The target is a tyrosine-type recombinase/integrase from Microcoleaceae.

Target sequence: MVNCRGGRLTNLELRDREYLLESEITRLLTATKANKDSFLATRNYLIILLSYRHGLRISELIGLKWEQVELEEARIHIKRLKGSNSGVHPMAADECRYCSKLRSRQPTKSPWIFTSRTGLALTRDGVTKALAAVCAIAKLEIPFHHHMLRHSCGYALAAKGTDTRLIQEYLGHREIKHTVVYTALDPARFKTLWEK

Starting nanobody, numbered sequentially rather than by an antibody scheme: QVQLQESGGGLVQAGGSLRLSCTYSGQVSSIFKLGWFRQAPGKERETVATISTGGDATQYADAVKGRFTISRDNAKDTVYLEMNSLKPEDTAVYYCASIRLGRSSEFGYNWGQGTQVTVSS

All structures and outcomes here are computed predictions, not laboratory measurements.

## Variant 1: S105T

Binder S105, in CDR3, rests against target R150 and forms a backbone hydrogen bond with target H173. Threonine here scores below the starting design, which remains the running best. The variant has no reliable modelled pose, so crowding by the added methyl group is only a possible cause.

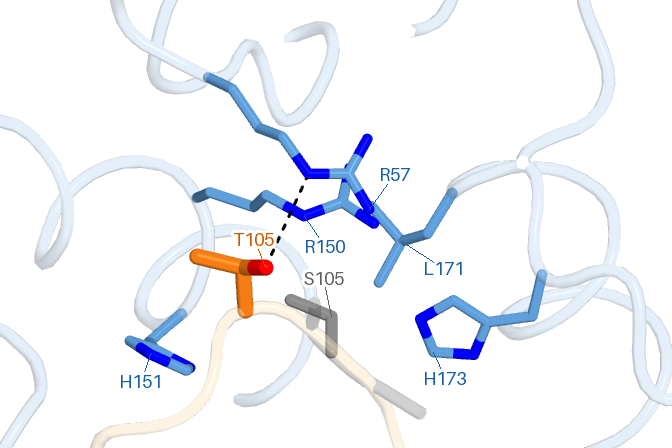
S105T beside target R57, R150, H151, L171 and H173, with the old side chain gray, the new one orange and target residues blue. Throughout, dashed lines are the polar contacts of just the one model drawn; some don't hold up in repeat predictions, and the text doesn't count them.

## Variant 2: S105A/F107L

The same serine becomes alanine, while binder F107, which lies against target T164, I167 and Q168, becomes leucine. The pair gives a large predicted gain and becomes the running best.

A105 touches target Q168, L171 and H173, with a backbone hydrogen bond to Q168, and L107 keeps T164 and Q168. Elsewhere, binder S29, F32 and R103 pick up target R17, I167 and R150 respectively, while binder I99, L101 and G102 give up contacts. Smaller nonpolar side chains may let CDR3 settle more comfortably, but neither substitution can be credited alone.

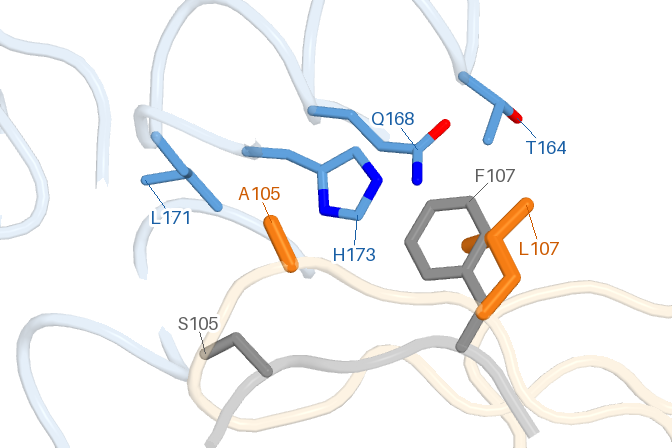
S105A/F107L with target T164, Q168, L171 and H173, the old binder superimposed on the new pose.

## Variant 3: S29F/A57L

Binder S29, in CDR1, contacts target R17, and binder A57, in CDR2, grazes the target from A158 to G161. Enlarging both is predicted to be very harmful. No dependable pose emerges, and either side chain could be too bulky for its site.

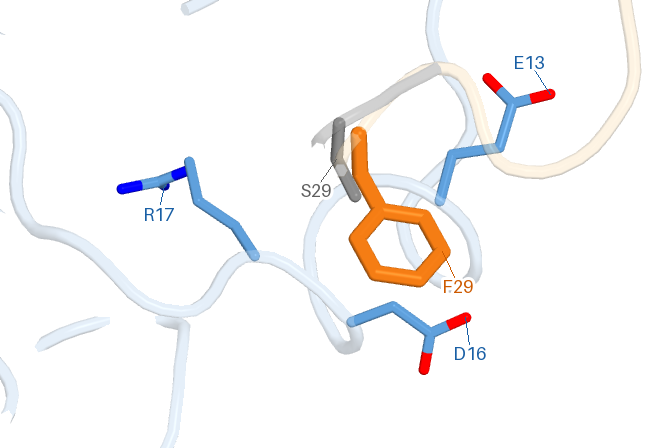
S29F near target E13, D16 and R17, superimposed on the earlier design's pose.

## Variant 4: S104D

Binder S104, in CDR3, makes a backbone hydrogen bond to target H173. Aspartate scores about level with the running best and is not carried forward from this variant.

D104 keeps that bond, adds another to target R150 and forms salt bridges with target R57 and R150. Other contacts reshuffle, and binder L101 and R103 lose backbone hydrogen bonds. An acid complements the arginines, but these losses, or the cost of stripping water from charged groups, may cancel the benefit.

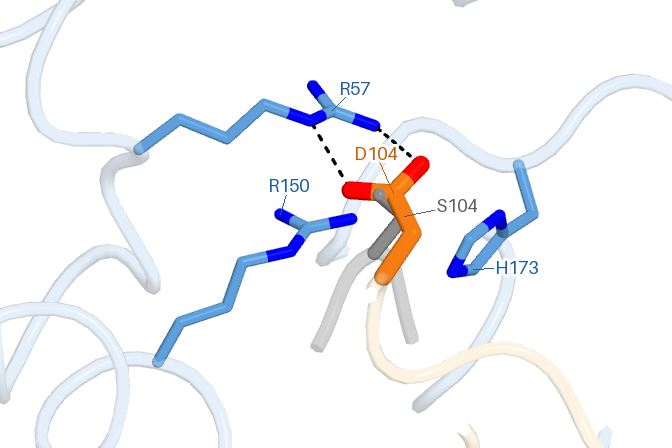
S104D with target R57, R150 and H173, the old binder superimposed on the new pose.

## Variant 5: G55N

Binder G55, in CDR2, only brushes target A159. With asparagine there, the design underperforms badly in silico and cannot be placed with confidence. The loop may need glycine's small size or its unusual backbone angles.

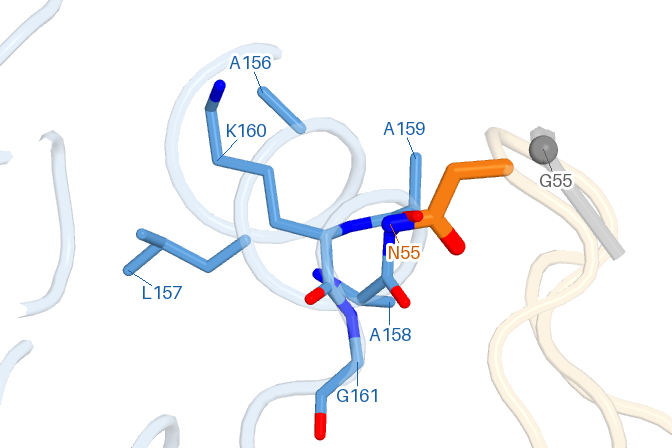
G55N beside target A156 through G161, superimposed on the earlier design's pose.

## Variant 6: S52I/A105T

Binder S52, in CDR2, touches target A158 and hydrogen-bonds to its backbone, while binder A105 sits against target Q168, L171 and H173. Replacing both is a predicted loss.

I52 contacts target A158 and A159, and T105 hydrogen-bonds to target R150 and H173. In CDR1, however, binder S29, S30 and F32 all lose contacts. The branched side chains may fit locally at that loop's expense, although their effects cannot be separated.

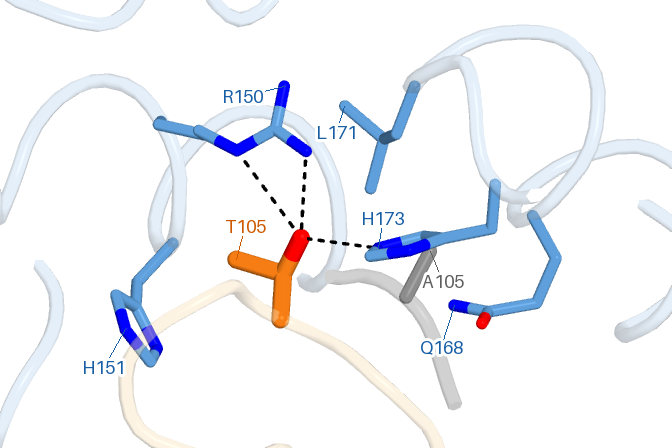
A105T among target R150, H151, Q168, L171 and H173.

## Variant 7: A105L/E106D

Binder A105, against target Q168, L171 and H173, changes along with its neighbour E106, which only skims Q168 and H173. The result scores far below the running best and has no trustworthy pose. Limited room at 105 would fit both threonine variants too, but the shorter acid at 106 may contribute.

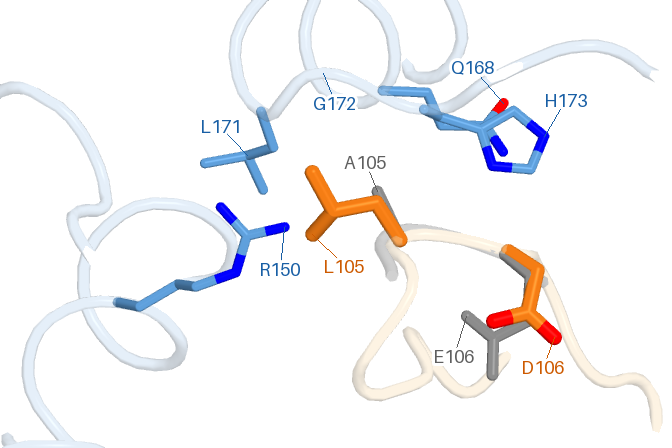
A105L/E106D with target R150, Q168, L171, G172 and H173, superimposed on the earlier design's pose.

## Variant 8: K33Y

Binder K33, in CDR1, leans on target A158 and hydrogen-bonds to T164 and the backbone of T162. Tyrosine is predicted to weaken binding sharply. No reliable pose shows why, but a rigid ring may not fit where a flexible chain does.

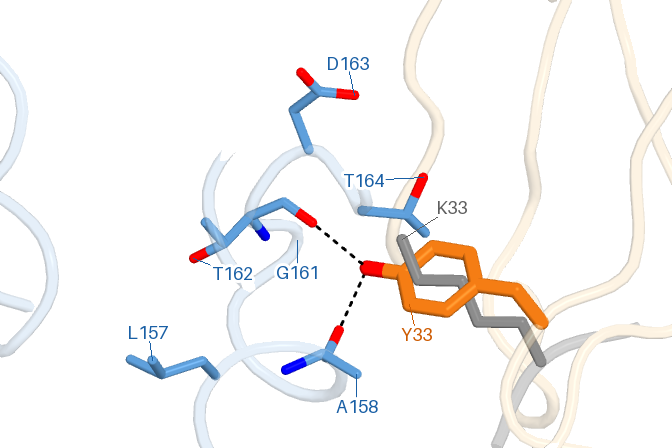
K33Y beside target L157, A158 and G161 through T164.

## Variant 9: G102S

Binder G102, in CDR3, has no consistent target contact in the running best. Serine brings a large predicted loss and leaves the pose uncertain. Contacts do not explain this, though glycine may permit a turn that positions its neighbours.

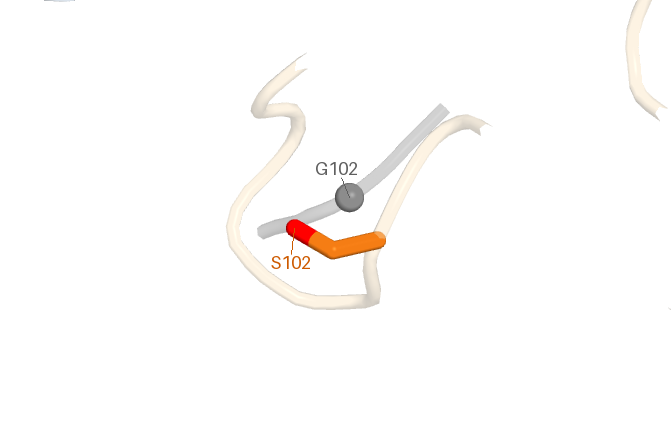
G102S, with no target residue close enough to be drawn.

## Variant 10: G55L

Binder G55, at the edge of target A159, now becomes leucine. This scores far below the running best, and no convincing pose is found. With both polar and nonpolar replacements faring poorly, space or backbone shape is the likelier constraint.

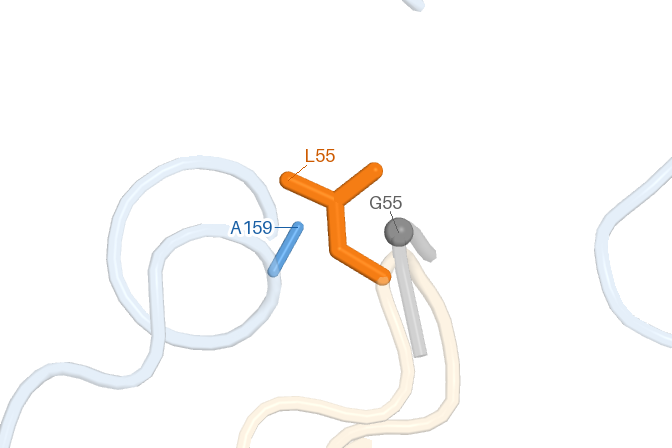
G55L next to target A159.

## Variant 11: A57Y

Binder A57, in glancing contact with target A158 through G161, is replaced on its own. Tyrosine is predicted to be very harmful, and its placement is unresolved. Together with S29F/A57L, this suggests little room for bulk where CDR2 meets the end of the target helix.

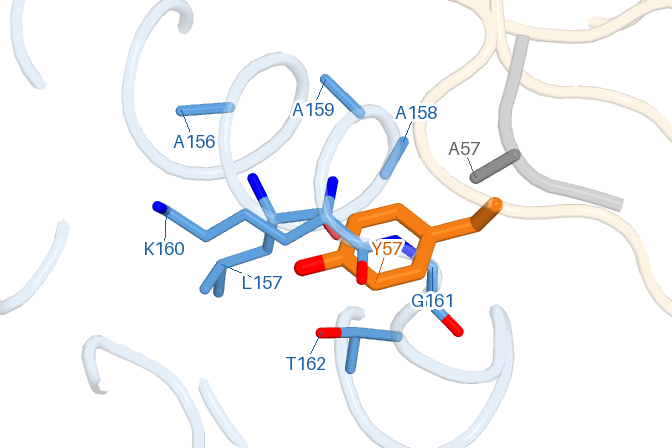
A57Y beside target A156 through T162, superimposed on the earlier design's pose.

## Variant 12: F32V/S104D

Binder F32, in CDR1, lies against target Y155, A158 and I167, and binder S104 has its backbone hydrogen bond to target H173. This pair outperforms the running best in silico and replaces it.

The pose shifts. V32 touches only A158, while D104 again forms salt bridges with target R57 and R150. Binder S52 moves to target A159 and binder L101 gains packing with target H151, as binder S29 and S30 lose contacts. Because S104D alone makes little difference, the gain appears to need F32V, either by itself or together with the aspartate. Removing the ring may let the binder reseat.

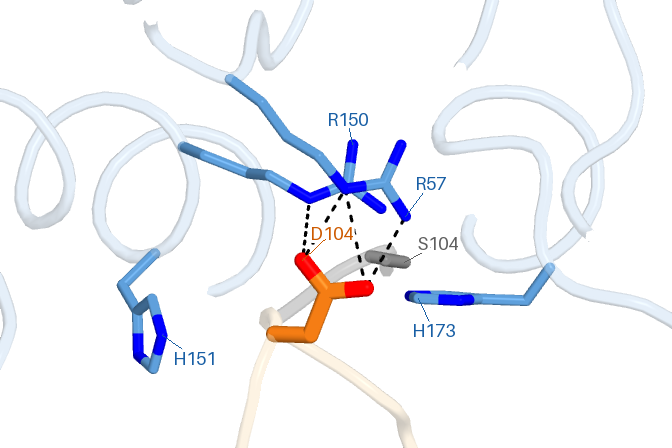
S104D with target R57, R150, H151 and H173, the old binder superimposed on the new pose.

## Variant 13: S52A

Binder S52 now touches target A159 and hydrogen-bonds to its backbone. Alanine is predicted to be helpful and is carried forward.

A52 keeps the packing without the hydrogen bond, and binder Q59 gains a hydrogen bond to target D163. A methyl group may suit this alanine-lined surface better than a hydroxyl, whereas the isoleucine in S52I/A105T may be too large.

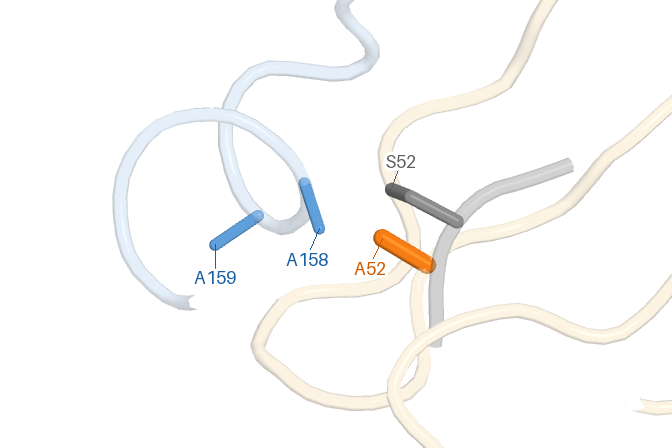
S52A against target A158 and A159.

## Variant 14: I99R

Binder I99, in CDR3, contacts target T164. Arginine underperforms by a wide margin in silico. There is no dependable pose to inspect, but a long, charged side chain is plausibly hard to accommodate in place of a compact hydrophobic one.

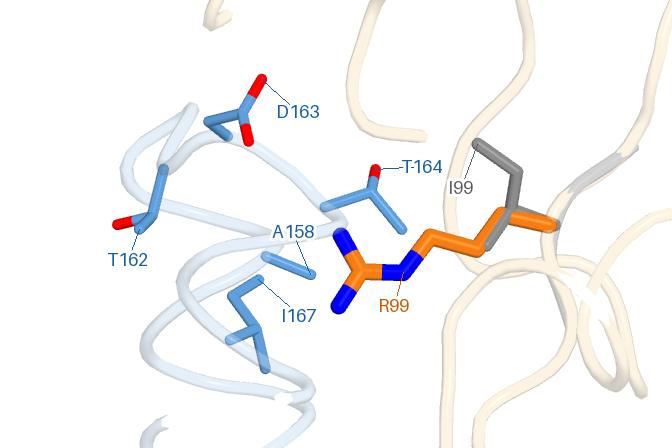
I99R with target A158, T162, D163, T164 and I167, superimposed on the earlier design's pose.

## Variant 15: K33L

Binder K33 still touches target A158 and hydrogen-bonds to T164 and the T162 backbone. Leucine is predicted to strengthen binding, giving a new running best.

L33 retains only the A158 contact. Binder V32 moves to target Y155, and binder A57 and Q59 settle against target K160 and G161, although Q59 loses its hydrogen bond. Leucine may preserve the useful nonpolar packing while avoiding both a partly buried charge and the bulk of tyrosine.

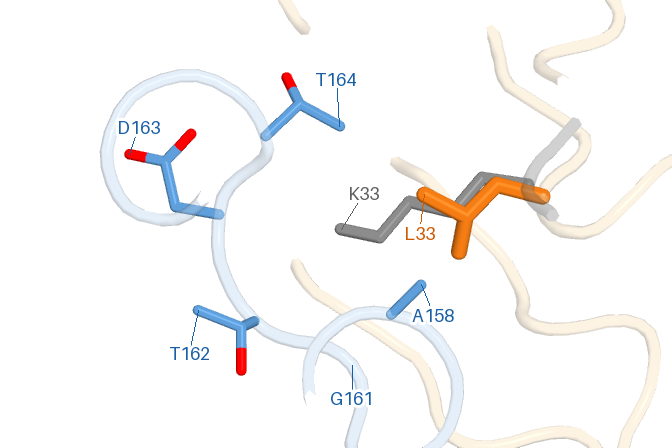
K33L beside target A158 and G161 through T164.

## Variant 16: G54M/E106M

Binder G54, in CDR2, lightly touches target Y155 and A159, and binder E106 now rests on target H173. Methionine at both positions scores below the running best and is not kept.

The pose shifts, with M106 still on H173 and M54 just reaching target L9, R17 and Y19. Binder V32 and L33 gain contacts, but A52, A57 and Q59 lose their packing along target A159 to G161. Bulk at 54 may push CDR2 away, though an effect of E106M cannot be excluded.

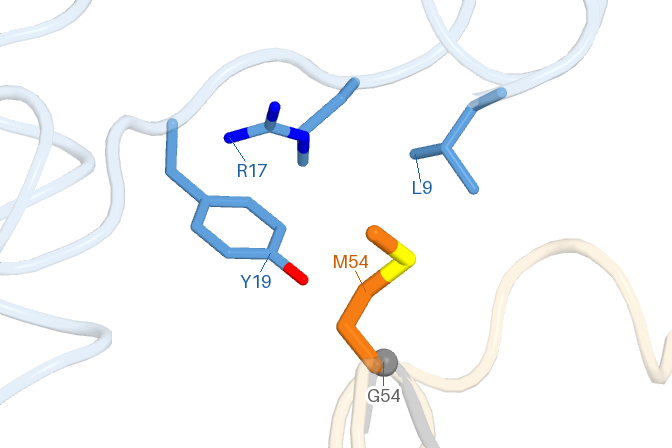
G54M near target L9, R17 and Y19, the old binder superimposed on the new pose.

## The final design

The best design overall is variant 15, which carries F32V/K33L/S52A/S104D/S105A/F107L. It scores far above the start, and its interface is predicted with confidence.

Final sequence: QVQLQESGGGLVQAGGSLRLSCTYSGQVSSIVLLGWFRQAPGKERETVATIATGGDATQYADAVKGRFTISRDNAKDTVYLEMNSLKPEDTAVYYCASIRLGRDAELGYNWGQGTQVTVSS

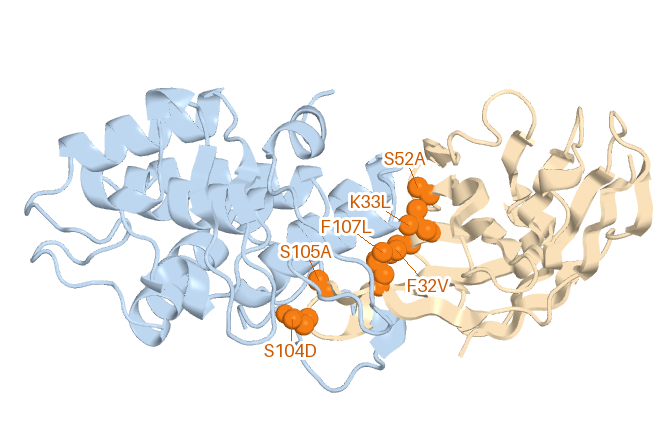
The whole final complex, with the target pale blue, the binder pale orange and side chains that differ from the start as orange spheres.

## What the predictions favor

Along target Y155 to G161, the predictions favor modest nonpolar side chains on the binder: valine at 32, leucine at 33 and alanine at 52 and 57. Binder Q59 extends this patch to target D163, and binder L101 covers target G154 and Y155. Side-chain hydrogen bonds at 33 and 52 appear dispensable.

In CDR3, the favored design places a small A105 against target R150 and H151, and an aliphatic L107 against target T164 and Q168, substitutions tested only together. Binder D104 pairs with target R57 and R150, although it gives no predicted gain alone. Binder E106 rests on target H173, and binder Y109 hydrogen-bonds to target T164.

The predictions disfavor tyrosine at binder positions 33 and 57, arginine at 99, and threonine at 105. Added bulk at 29, 52 and 54 and leucine at 105 are also suspect, though the evidence comes only from paired substitutions. Keeping glycine at 55 and 102 is favored even though neither makes much contact, probably because these residues shape the loops that do.